User: I have a nanobody against transcription elongation factor GreA from Candidatus Phytoplasma phoenicium.
Target, possibly one domain of the protein: MQNILKNVKIIFTSSENKKIYIGKTVYLKFLNTSEPNQLVYLVGALEADPFENKISIESPLGQSLKGCEAGDQVLVKTEKGKNFKVEILKVE
Starting nanobody: QVQLVESGGGSVQAGGSLRLSCAASGTTSSIKEYGWFRQAPGKEREGVAALLTRDGKTYYADSVKGRFTVSLDNAKNTVYLQMNSLKPEDTALYYCAANERPLFLIKAIRLFDYWGQGTQVTVSA

Backbone model:
């Protein structure tokens, strides 16, 4: 019984470092396209730069990724309903 | 439905200038970002410049910063690429693209909704 509680405690204490938030680097796989995997950096709106893969946390992609973790499949919602799915391969 | 038609390509000598135009028609009010891309023979298509329609902010690849300027004429629904100080390595087929999704991820080219047919730019030494 103690090993089960110990393992649960370890899992809970590490969960916040796995979640996507501003400052994280995220490896993405695109699921509904032939687009290659992308490495993106979550930044504030003023630091966004599409040629450096710096996406704003406030963007549709950024908001859809916020709070997710590796292994999640995320539907990226846009204002016009042209949605796409990504898989989060890694969060650093 | 949006259609994009590029024009203004041609041949110039190095150091010269060209202005490309991309006339957008159809449901253009839905467009959230425009991009200019280019593809040289034997190379992959690459992003050159981007413009967000909400605030008019512009972004450029390092290879063209200071030489190229993207702009939008909302009244004409036309995006321009002013290309100054052209180099032989700028030789490529140039494409206009547009997206109804404000994703701001220029390297995900397959996610752009609309593409023009391309216009050739040739820069001789």
């Amino acid at each position: 019984m103690q090993n089960i509680l110990k393992n649960v405690k370890i899992i809970f204490t590490s969960s916040e470092n796995k979640k996507i938030y501003i400052g994280k680097t995220v490896y993405l796989k695109f699921l509904n396209t032939s687009e290659p995997n992308q490495l993106v950096y979550l930044v504030g709106a003023l630091e966004a730069d599409p040629f450096e893969n710096k996406i704003s946390i406030e963007s549709p992609l950024g908001q859809s990724l916020k709070g997710c973790e590796a292994g999640d499949q995320v539907l990226v919602k846009t204002e016009k309903g042209k949605n796409f799915k990504v898989e989060i391969l890694k969060v650093e | 439905q949006v259609q994009l038609v590029e024009s203004g390509g041609g041949s110039v000598q190095a150091g010269g200038s060209l202005r490309l135009s991309c006339a957008a028609s159809g449901t253009t009010s839905s467009i959230k970002e425009y991009g200019w891309f280019r593809q040289a023979p034997g190379k992959e298509r690459e992003g050159v410049a981007a413009l967000l329609t909400r605030d008019g902010k512009t972004y450029y690849a390092d290879s063209v910063k200071g030489r190229f300027t993207v702009s939008l004429d909302n009244a004409k629904n036309t995006v321009y690429l002013q290309m100054n100080s052209l180099k032989p390595e700028d030789t490529a087929l140039y494409y206009c693209a547009a997206n109804e999704r404000p994703l701001f991820l220029i390297k995900a080219i397959r996610l752009f909704d609309y593409w023009g047919q391309g216009t050739q730019v040739t820069v001789s030494a």
What is this target, and where does the nanobody sit on it?

Model: GreA is a bacterial protein that helps stalled RNA polymerase resume transcription. In the modelled complex, the nanobody covers a greasy patch on the target's strands (Phe30, Val40, Ile55, Val76, Phe84) and the loops around it. One loop runs through Ser34 and Glu35, another through Asp49, Pro50 and Phe51, and a third through Thr78, Glu79, Lys80 and Lys82. The nanobody's third binding loop, CDR3, does most of the work, and Tyr59 in CDR2 adds contact at Phe51. Residues are numbered straight along each chain, not by an antibody scheme. The structures are models, and the verdicts on binding are computed estimates of interface quality that no experiment has tested.

User: Start with the middle of CDR3. Is a mutant with tyrosine in place of Leu105 and phenylalanine in place of Ile106 predicted to bind more strongly?

Model: In the template, the binder's Leu105 rests on target Phe30 and Ile55, while Ile106 covers Pro50 and Phe51. The prediction is no: the double replacement probably weakens binding, and by a large margin. The model no longer places these residues with confidence, so there are no new contacts to read. At least one of the larger rings may not fit, but the pair can't be separated. The template stays.

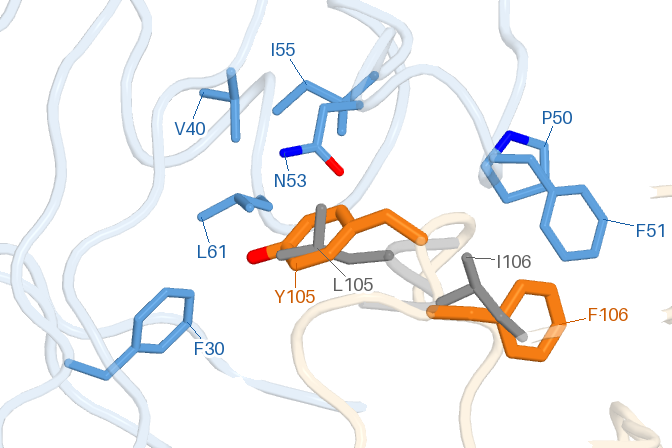
Tyrosine in place of Leu105 and phenylalanine in place of Ile106, with the old side chains gray, the new ones orange and target residues including Phe30, Ile55, Pro50 and Phe51 blue. In every panel, a dashed line is a polar contact in that particular model; only those that persist from model to model count as bonds in the text.

User: How is predicted binding affected by phenylalanine in place of Tyr59, together with valine in place of Arg110?

Model: The binder's Tyr59 lies against target Asp49, Pro50 and Phe51. Its Arg110, late in CDR3, touches Ser34 and Glu35 and makes a backbone hydrogen bond to Glu35. The predicted effect is negative, so the template is kept. Phe59 keeps all three of its neighbors. Val110 touches Thr33 and Glu35, but the backbone bond is gone, and Leu111 comes away from Phe30. Valine's shorter side chain may simply reach less of the target, though the mutant carries both changes.

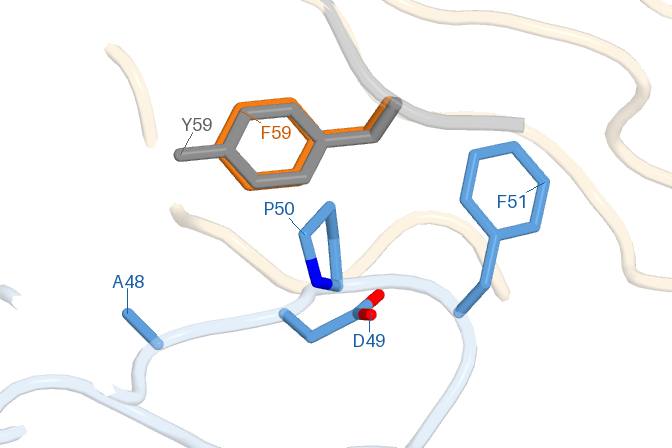
Phenylalanine in place of Tyr59, shown with target residues Ala48, Asp49, Pro50 and Phe51.

User: Is the binder predicted to improve with aspartate in place of Glu100 and glutamate in place of Pro102?

Model: Both positions are in CDR3. Glu100 lies along target Lys80, and Pro102 sits against Pro60. It appears so: predicted binding is better, and this mutant becomes the new template. Asp100 still touches Lys80 and now forms a salt bridge with it. Glu102 only grazes Pro60, while the neighboring Arg101 gains a side-chain hydrogen bond to the backbone of Lys82. The pairing of opposite charges at Lys80 may help, but the two replacements arrive together and neither can claim the gain.

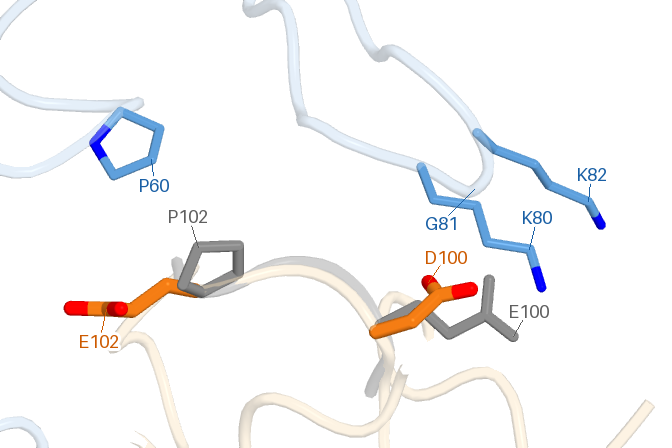
Aspartate in place of Glu100 and glutamate in place of Pro102, shown with target residues Pro60, Lys80, Gly81 and Lys82.

User: Does arginine in place of Lys57, with methionine in place of Phe104, make a better or a worse binder by the predictions?

Model: Lys57, in CDR2, just reaches target Leu46. Phe104, in CDR3, covers Ala48, Asp49 and Pro50. Neither, by the prediction: the mutant stays comparable, and the template is unchanged. Arg57 makes only light contact with Ala45 and Leu46, and Met104 holds Ala48 and Pro50 but leaves Asp49. Each replacement keeps the general character of the original, positive at 57 and greasy at 104, which may be why little changes.

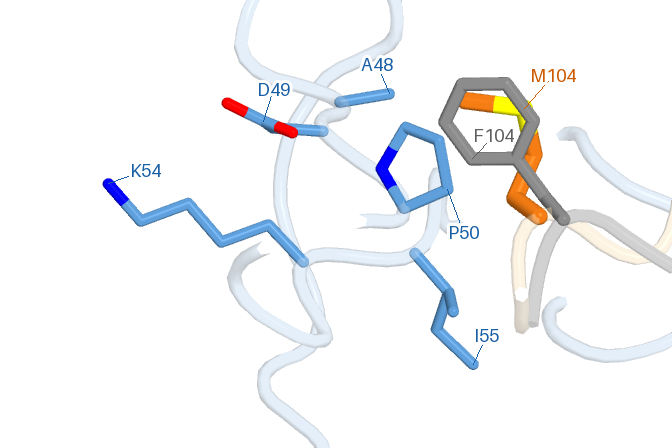
Methionine in place of Phe104, shown with target residues Ala48, Asp49, Pro50, Lys54 and Ile55.

User: Up, down or flat: predicted binding after aspartate replaces Arg110 and histidine replaces Leu111?

Model: In the template, Arg110 hydrogen-bonds to target Ser34, touches Ser34 and Glu35, and has its backbone bond to Glu35. Leu111 nestles among Phe30, Thr33 and Phe84. Down, according to the prediction, so the template stands. Asp110 keeps both hydrogen bonds but no longer packs against Ser34, and its negative charge lies near that of Glu35. His111 loses Thr33. The shorter side chain at 110 may cost some contact, but the histidine could matter as much.

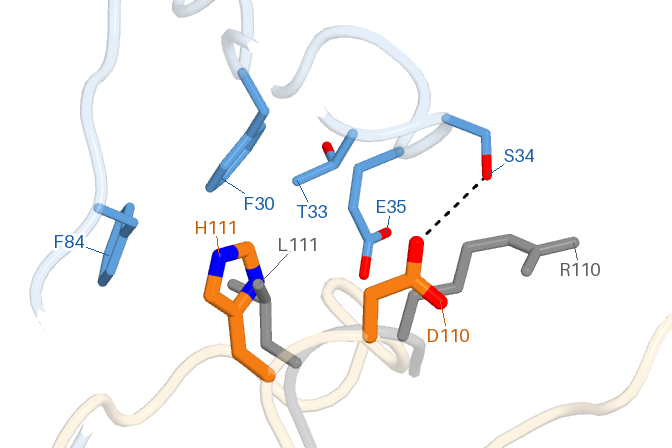
Aspartate in place of Arg110 and histidine in place of Leu111, shown with target residues Phe30, Thr33, Ser34, Glu35 and Phe84.

User: Is a mutant with leucine in place of Ser30 and asparagine in place of Asp100 predicted to bind less well than the template?

Model: Ser30, in CDR1, is only just within reach of target Lys80, whereas Asp100 touches Lys80 and forms a salt bridge with it. No, it is predicted to bind about as well, and the template is retained. Leu30 now lies against Lys80, while Asn100 gives up the salt bridge and shifts to Gly81. The new contact from leucine may offset the lost charge pairing.

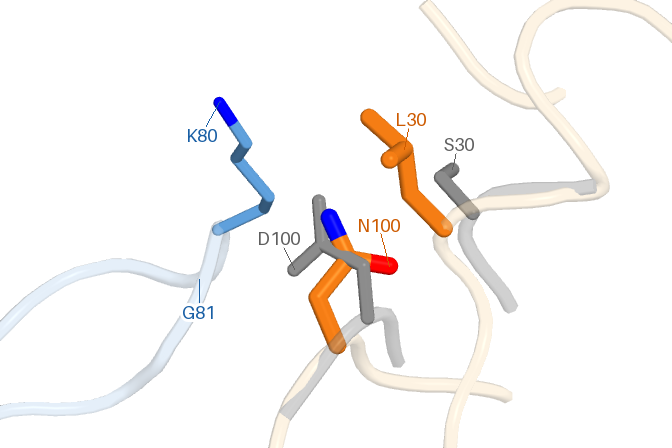
Asparagine in place of Asp100 and leucine in place of Ser30, shown with target residues Lys80 and Gly81.

User: Is phenylalanine in place of Lys32, plus glutamate in place of Arg110, likely to strengthen predicted binding?

Model: Lys32, in CDR1, forms a salt bridge with target Glu79. Arg110 has the Ser34 and Glu35 contacts already described. No, the change is probably neutral, and the template carries on. Phe32 swaps the salt bridge for contact with Lys80 and Gly81. Glu110 keeps every Ser34 and Glu35 contact. Elsewhere, Asp100 and Ile106 gain backbone bonds to Lys82 and Pro50, but Arg101 loses its bond to the backbone of Lys82. These gains and losses may roughly cancel.

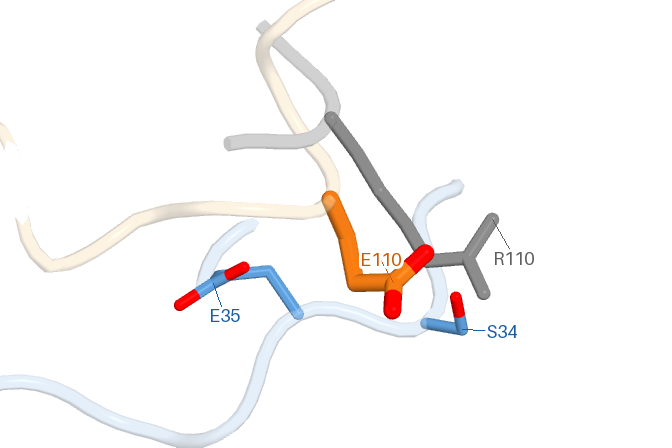
Glutamate in place of Arg110, shown with target residues Ser34 and Glu35.

User: How is predicted binding affected by isoleucine in place of Arg101, with methionine again in place of Phe104?

Model: Arg101 touches target Thr78 and Lys82 and hydrogen-bonds to the backbone of Lys82. Phe104 covers Ala48, Asp49 and Pro50. Positively, by the prediction, and the mutant becomes the template. Ile101 settles on Pro60 and Thr78, Met104 keeps Ala48 and Pro50, and Ile106 gains a backbone-to-backbone bond with Pro50. Taking a positive charge away from Lys82 may help. Methionine at 104 looked neutral in its earlier pairing, which points toward position 101 without proving it.

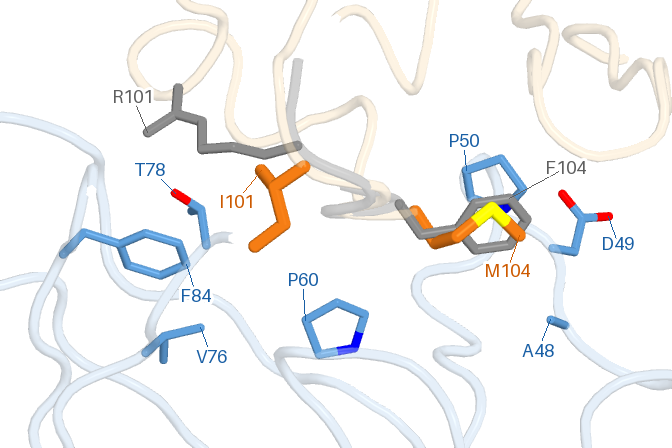
Isoleucine in place of Arg101 and methionine in place of Phe104, shown with target residues including Ala48, Pro50, Pro60, Thr78 and Phe84.

User: Is this binder predicted to improve with leucine in place of Ile101 and phenylalanine in place of Leu111?

Model: Ile101 sits on target Pro60 and Thr78, and Leu111 on Phe30, Thr33 and Phe84. It appears not; predicted binding worsens, and the template remains. Leu101 leaves Pro60 for Lys82 and Phe84 while holding Thr78. Phe111 keeps its old neighbors and adds Glu35. The contacts don't explain the loss, since the mutant touches more of the target at both positions.

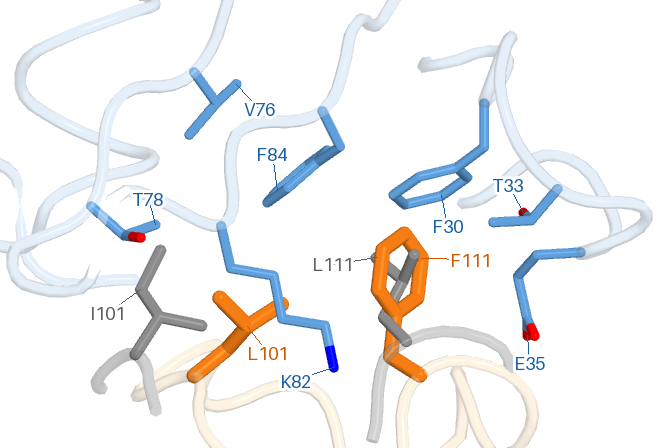
Phenylalanine in place of Leu111 and leucine in place of Ile101, shown with target residues including Phe30, Glu35, Thr78, Lys82 and Phe84.

User: Would arginine in place of Lys57, this time with leucine in place of Ile109, be expected to give a better or a worse binder?

Model: Lys57 is still only grazing target Leu46. Ile109, in CDR3, contributes a backbone hydrogen bond to Glu35. Neither; the mutant is predicted to stay comparable, and the template doesn't change. The side chain of Arg57 now hydrogen-bonds to the backbone of Ala45, and Leu109 makes the same bond to Glu35 as before. That bond comes from the binder's backbone, which may be why swapping one greasy side chain for another matters little.

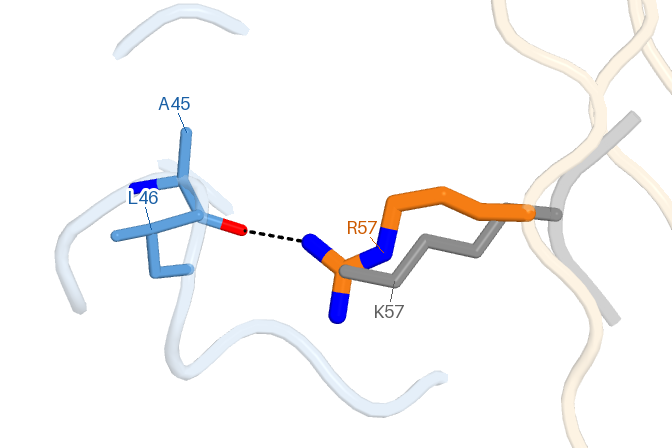
Arginine in place of Lys57, shown with target residues Ala45 and Leu46.

User: Up, down or flat: predicted binding after isoleucine replaces Met104 and tyrosine replaces Ile106?

Model: Met104 touches target Ala48 and Pro50. Ile106 covers Pro50 and Phe51 and pairs backbone to backbone with Pro50. Down, says the prediction, and the template holds. Ile104 loses Ala48, while Tyr106 keeps all of its contacts. Around them, Tyr59 lets go of Asp49 and Ile101 of Pro60. Isoleucine is shorter than methionine and may not reach as far, though the tyrosine can't be cleared.

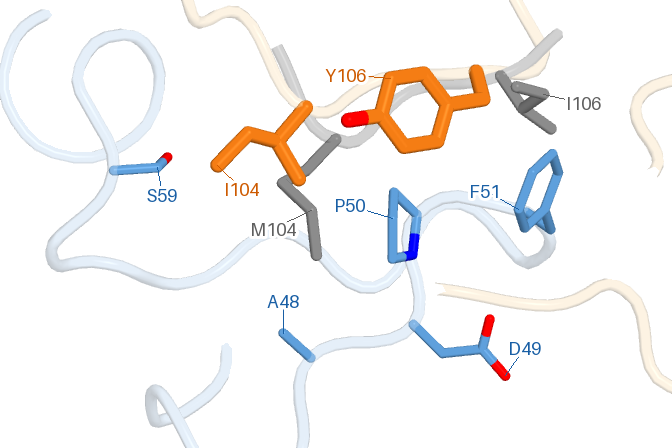
Isoleucine in place of Met104 and tyrosine in place of Ile106, shown with target residues Ala48, Asp49, Pro50, Phe51 and Ser59.

User: Is the mutant with glutamate in place of Leu105 and asparagine in place of Arg110 predicted to bind less well than the template?

Model: Leu105 is lodged against target Val40, Asn53 and Ile55. Arg110 now has a salt bridge with Glu35 as well as its hydrogen bonds. Yes, much less well, by the prediction, so the template is kept. Glu105 makes only faint contact with the same area. Asn110 still hydrogen-bonds to Ser34 and Glu35 but loses the salt bridge, and Ile106 loses its backbone pairing with Pro50. A charged side chain probably suits the greasy surface under position 105 poorly.

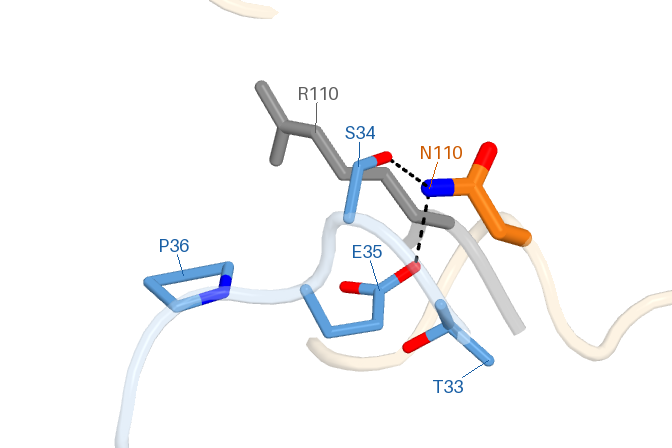
Asparagine in place of Arg110, shown with target residues Thr33, Ser34, Glu35 and Pro36.

User: Is aspartate in place of Ala50, along with arginine in place of Tyr59, likely to strengthen predicted binding?

Model: Both are in CDR2. Ala50 is just close enough to brush target Phe51, and Tyr59 covers Asp49, Pro50 and Phe51. No, it probably weakens binding, and the predicted drop is large. The template stays put. Asp50 now presses on Pro50 and Phe51. Arg59 holds those two and hydrogen-bonds to the backbone of Ala48, but leaves Asp49. Contacts alone wouldn't forecast this fall; setting charged groups against a greasy phenylalanine may be the cost.

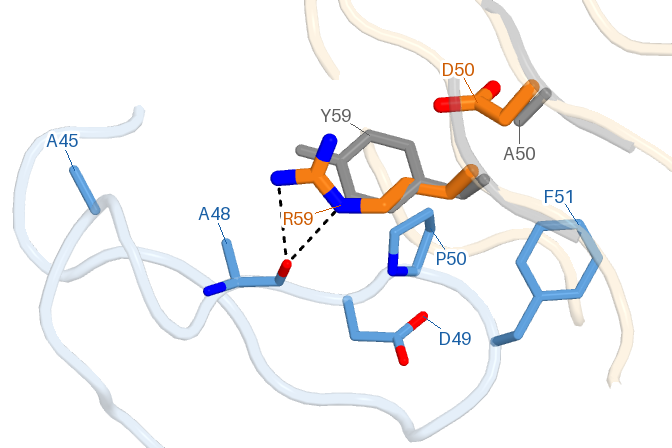
Arginine in place of Tyr59 and aspartate in place of Ala50, shown with target residues Ala45, Ala48, Asp49, Pro50 and Phe51.

User: How is predicted binding affected by lysine in place of Ser30 and isoleucine in place of Arg110?

Model: Ser30 touches target Lys80, and Arg110 bonds to Ser34 and Glu35, salt bridge included. Negatively, the prediction says, and the template is unchanged. Lys30 still touches Lys80 but sets one positive charge beside another, which may be unfavorable. Ile110 keeps its packing and backbone bond but loses the side-chain hydrogen bond and the salt bridge. Either change could be responsible.

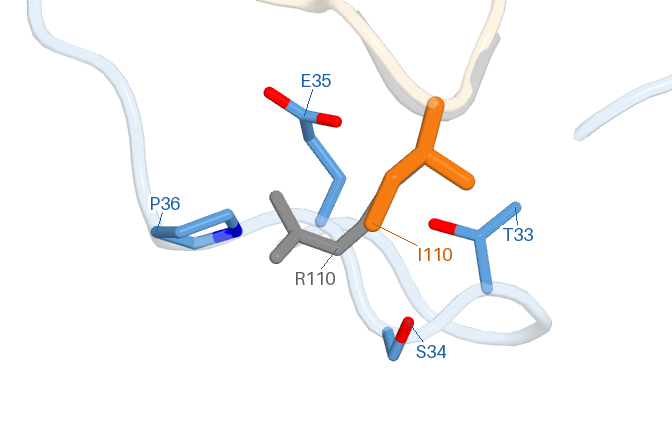
Isoleucine in place of Arg110, shown with target residues Thr33, Ser34, Glu35 and Pro36.

User: Is the binder predicted to improve with tyrosine in place of Ile101 and arginine in place of Ala108?

Model: Ile101 sits on target Pro60 and Thr78, and the small Ala108 rests on Glu35. It appears not; predicted binding worsens greatly, and the template survives. Tyr101 keeps only Thr78. Arg108 gains a great deal: a salt bridge with Glu35, hydrogen bonds to Gln38 and to the backbones of Pro36 and Asn37, and contact with Phe30. Yet Leu105 comes off Val40 and Asn53, and Ile106 loses its backbone bond to Pro50. The bulkier side chains may push the rest of the loop out of place.

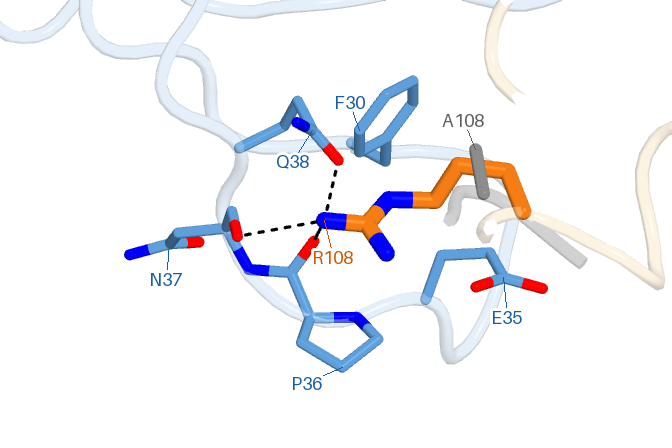
Arginine in place of Ala108, shown with target residues Phe30, Glu35, Pro36, Asn37 and Gln38.

User: Would phenylalanine in place of Ile106, with methionine in place of Arg110, be expected to make this a better or a worse binder?

Model: Ile106 covers target Pro50 and Phe51 and pairs with the backbone of Pro50. Arg110 holds Ser34 and Glu35. Neither; the prediction is comparable binding, with the template retained. Phe106 repeats every contact of the isoleucine. Met110 gives up Ser34 and the salt bridge but keeps its backbone bond and its packing on Glu35. Methionine is long and flexible, like arginine, which may help it stand in without the charge.

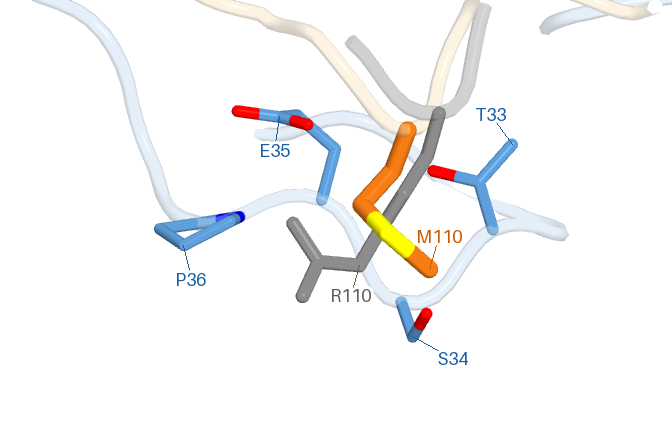
Methionine in place of Arg110, shown with target residues Thr33, Ser34, Glu35 and Pro36.

User: Up, down or flat: predicted binding after glutamine replaces Asp100 and methionine replaces Ala108?

Model: In this template, Asp100 only skims target Thr78, and Ala108 rests on Glu35. Down, on the prediction, so the template stays. Gln100 reaches Lys80, and Met108 adds Phe30 and Gln38 to Glu35. Arg110, however, loses its packing on Ser34. The extra bulk at 108 may disturb its neighbors, though the glutamine could also contribute.

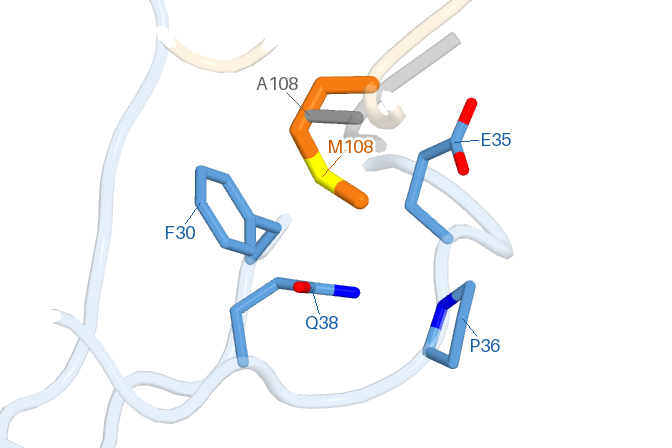
Methionine in place of Ala108, shown with target residues Phe30, Glu35, Pro36 and Gln38.

User: Is a mutant with arginine in place of Lys57 and proline in place of Asn99 predicted to bind less well than the template?

Model: Lys57 barely meets target Leu46, and Asn99, near the start of CDR3, has no steady contact with the target. No, it is predicted to bind better, and it becomes the template. Arg57 packs against Leu46 and hydrogen-bonds to the backbone of Ala45. Pro99 still touches nothing, but Asp100 gains a hydrogen bond to Thr78 and Thr27 one to Lys80, while Lys32 loses its salt bridge with Glu79. Proline is rigid and may steady the loop. Arginine at 57 was neutral in two other pairings, so proline may matter, but nothing isolates it.

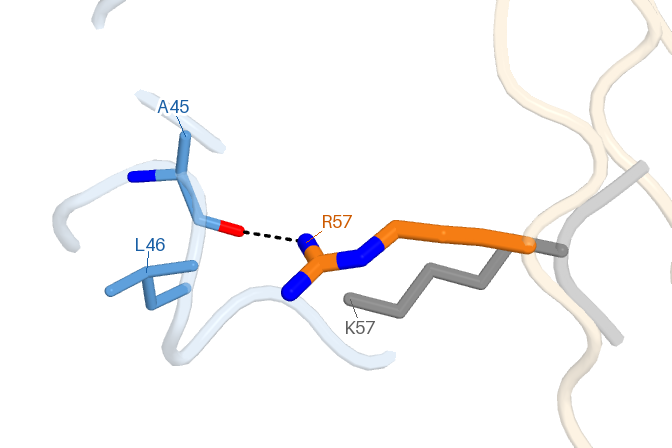
Arginine in place of Lys57, shown with target residues Ala45 and Leu46.

User: Is valine in place of Ile101, with glycine in place of Leu105, likely to strengthen predicted binding?

Model: Ile101 touches target Pro60, Thr78 and Phe84, and Leu105 touches Val40 and Asn53. No, it probably weakens binding, by a large margin, and the template stands. The model has no confident placement for either new residue. Glycine has no side chain to fill the space leucine occupied, a likely reason, though the valine came with it.

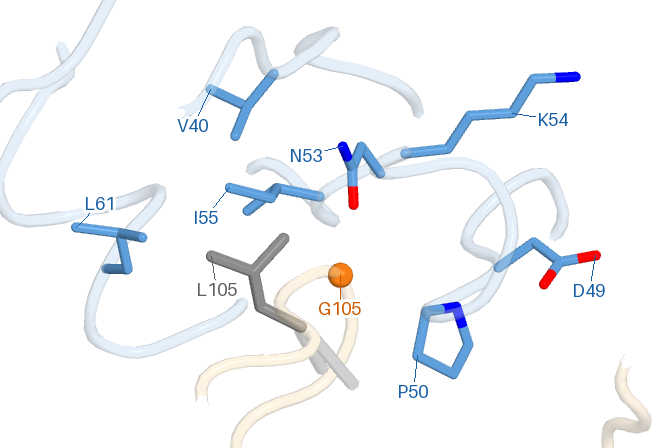
Glycine in place of Leu105, shown with target residues including Val40, Asn53, Ile55 and Leu61.

User: Which design is predicted to be best overall, then?

Model: The mutant with Arg57 and Pro99, which also carries Asp100, Ile101, Glu102 and Met104 from the earlier gains. It is predicted to bind far better than the starting nanobody.
Best design: QVQLVESGGGSVQAGGSLRLSCAASGTTSSIKEYGWFRQAPGKEREGVAALLTRDGRTYYADSVKGRFTVSLDNAKNTVYLQMNSLKPEDTALYYCAAPDIELMLIKAIRLFDYWGQGTQVTVSA

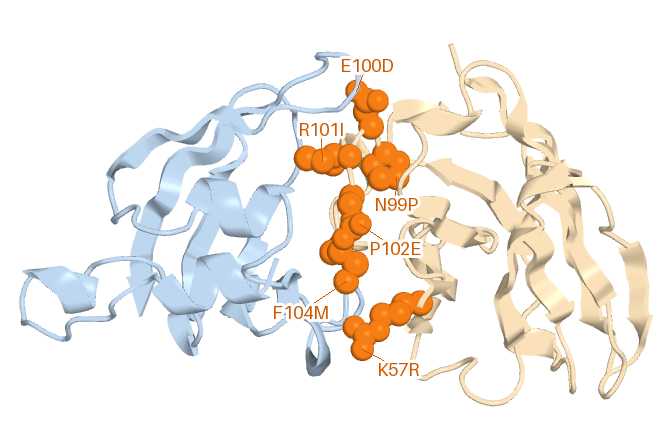
The whole complex, with the target pale blue, the nanobody pale orange and the side chains that differ from the start shown as orange spheres.

User: So what does this target want from a binder?

Model: The predictions favor a greasy CDR3 center. Leucine at 105 looks hardest to replace: tyrosine, glutamate and glycine all came with large predicted losses, though always alongside another change. Position 106 wants a greasy side chain against Pro50 and Phe51; phenylalanine was tolerated in one pairing. Isoleucine suits 101 and methionine suits 104, while Leu111 fits between Phe30 and Phe84 better than histidine or phenylalanine seemed to.

Near Glu35, position 110 seems to want a long, unbranched side chain. Arginine, glutamate and methionine held up, while valine, isoleucine, aspartate and asparagine appeared only in mutants predicted to be weaker. Keep 108 small, since larger residues there gained contacts yet came with predicted losses. At 109, the backbone bond to Glu35 seems to matter more than which greasy side chain is used.

At the edges, Tyr59 is worth keeping on Phe51, and Arg57 can reach the backbone of Ala45. Aspartate at 100 suits the loop around Thr78 and Lys80, though asparagine was tolerated once. Avoid charges against the greasy patch or Phe51, and avoid extra positive charge beside Lys80. Most of these lessons come from paired changes, so they are leanings rather than rules, and a longer list of contacts did not reliably mean a better prediction.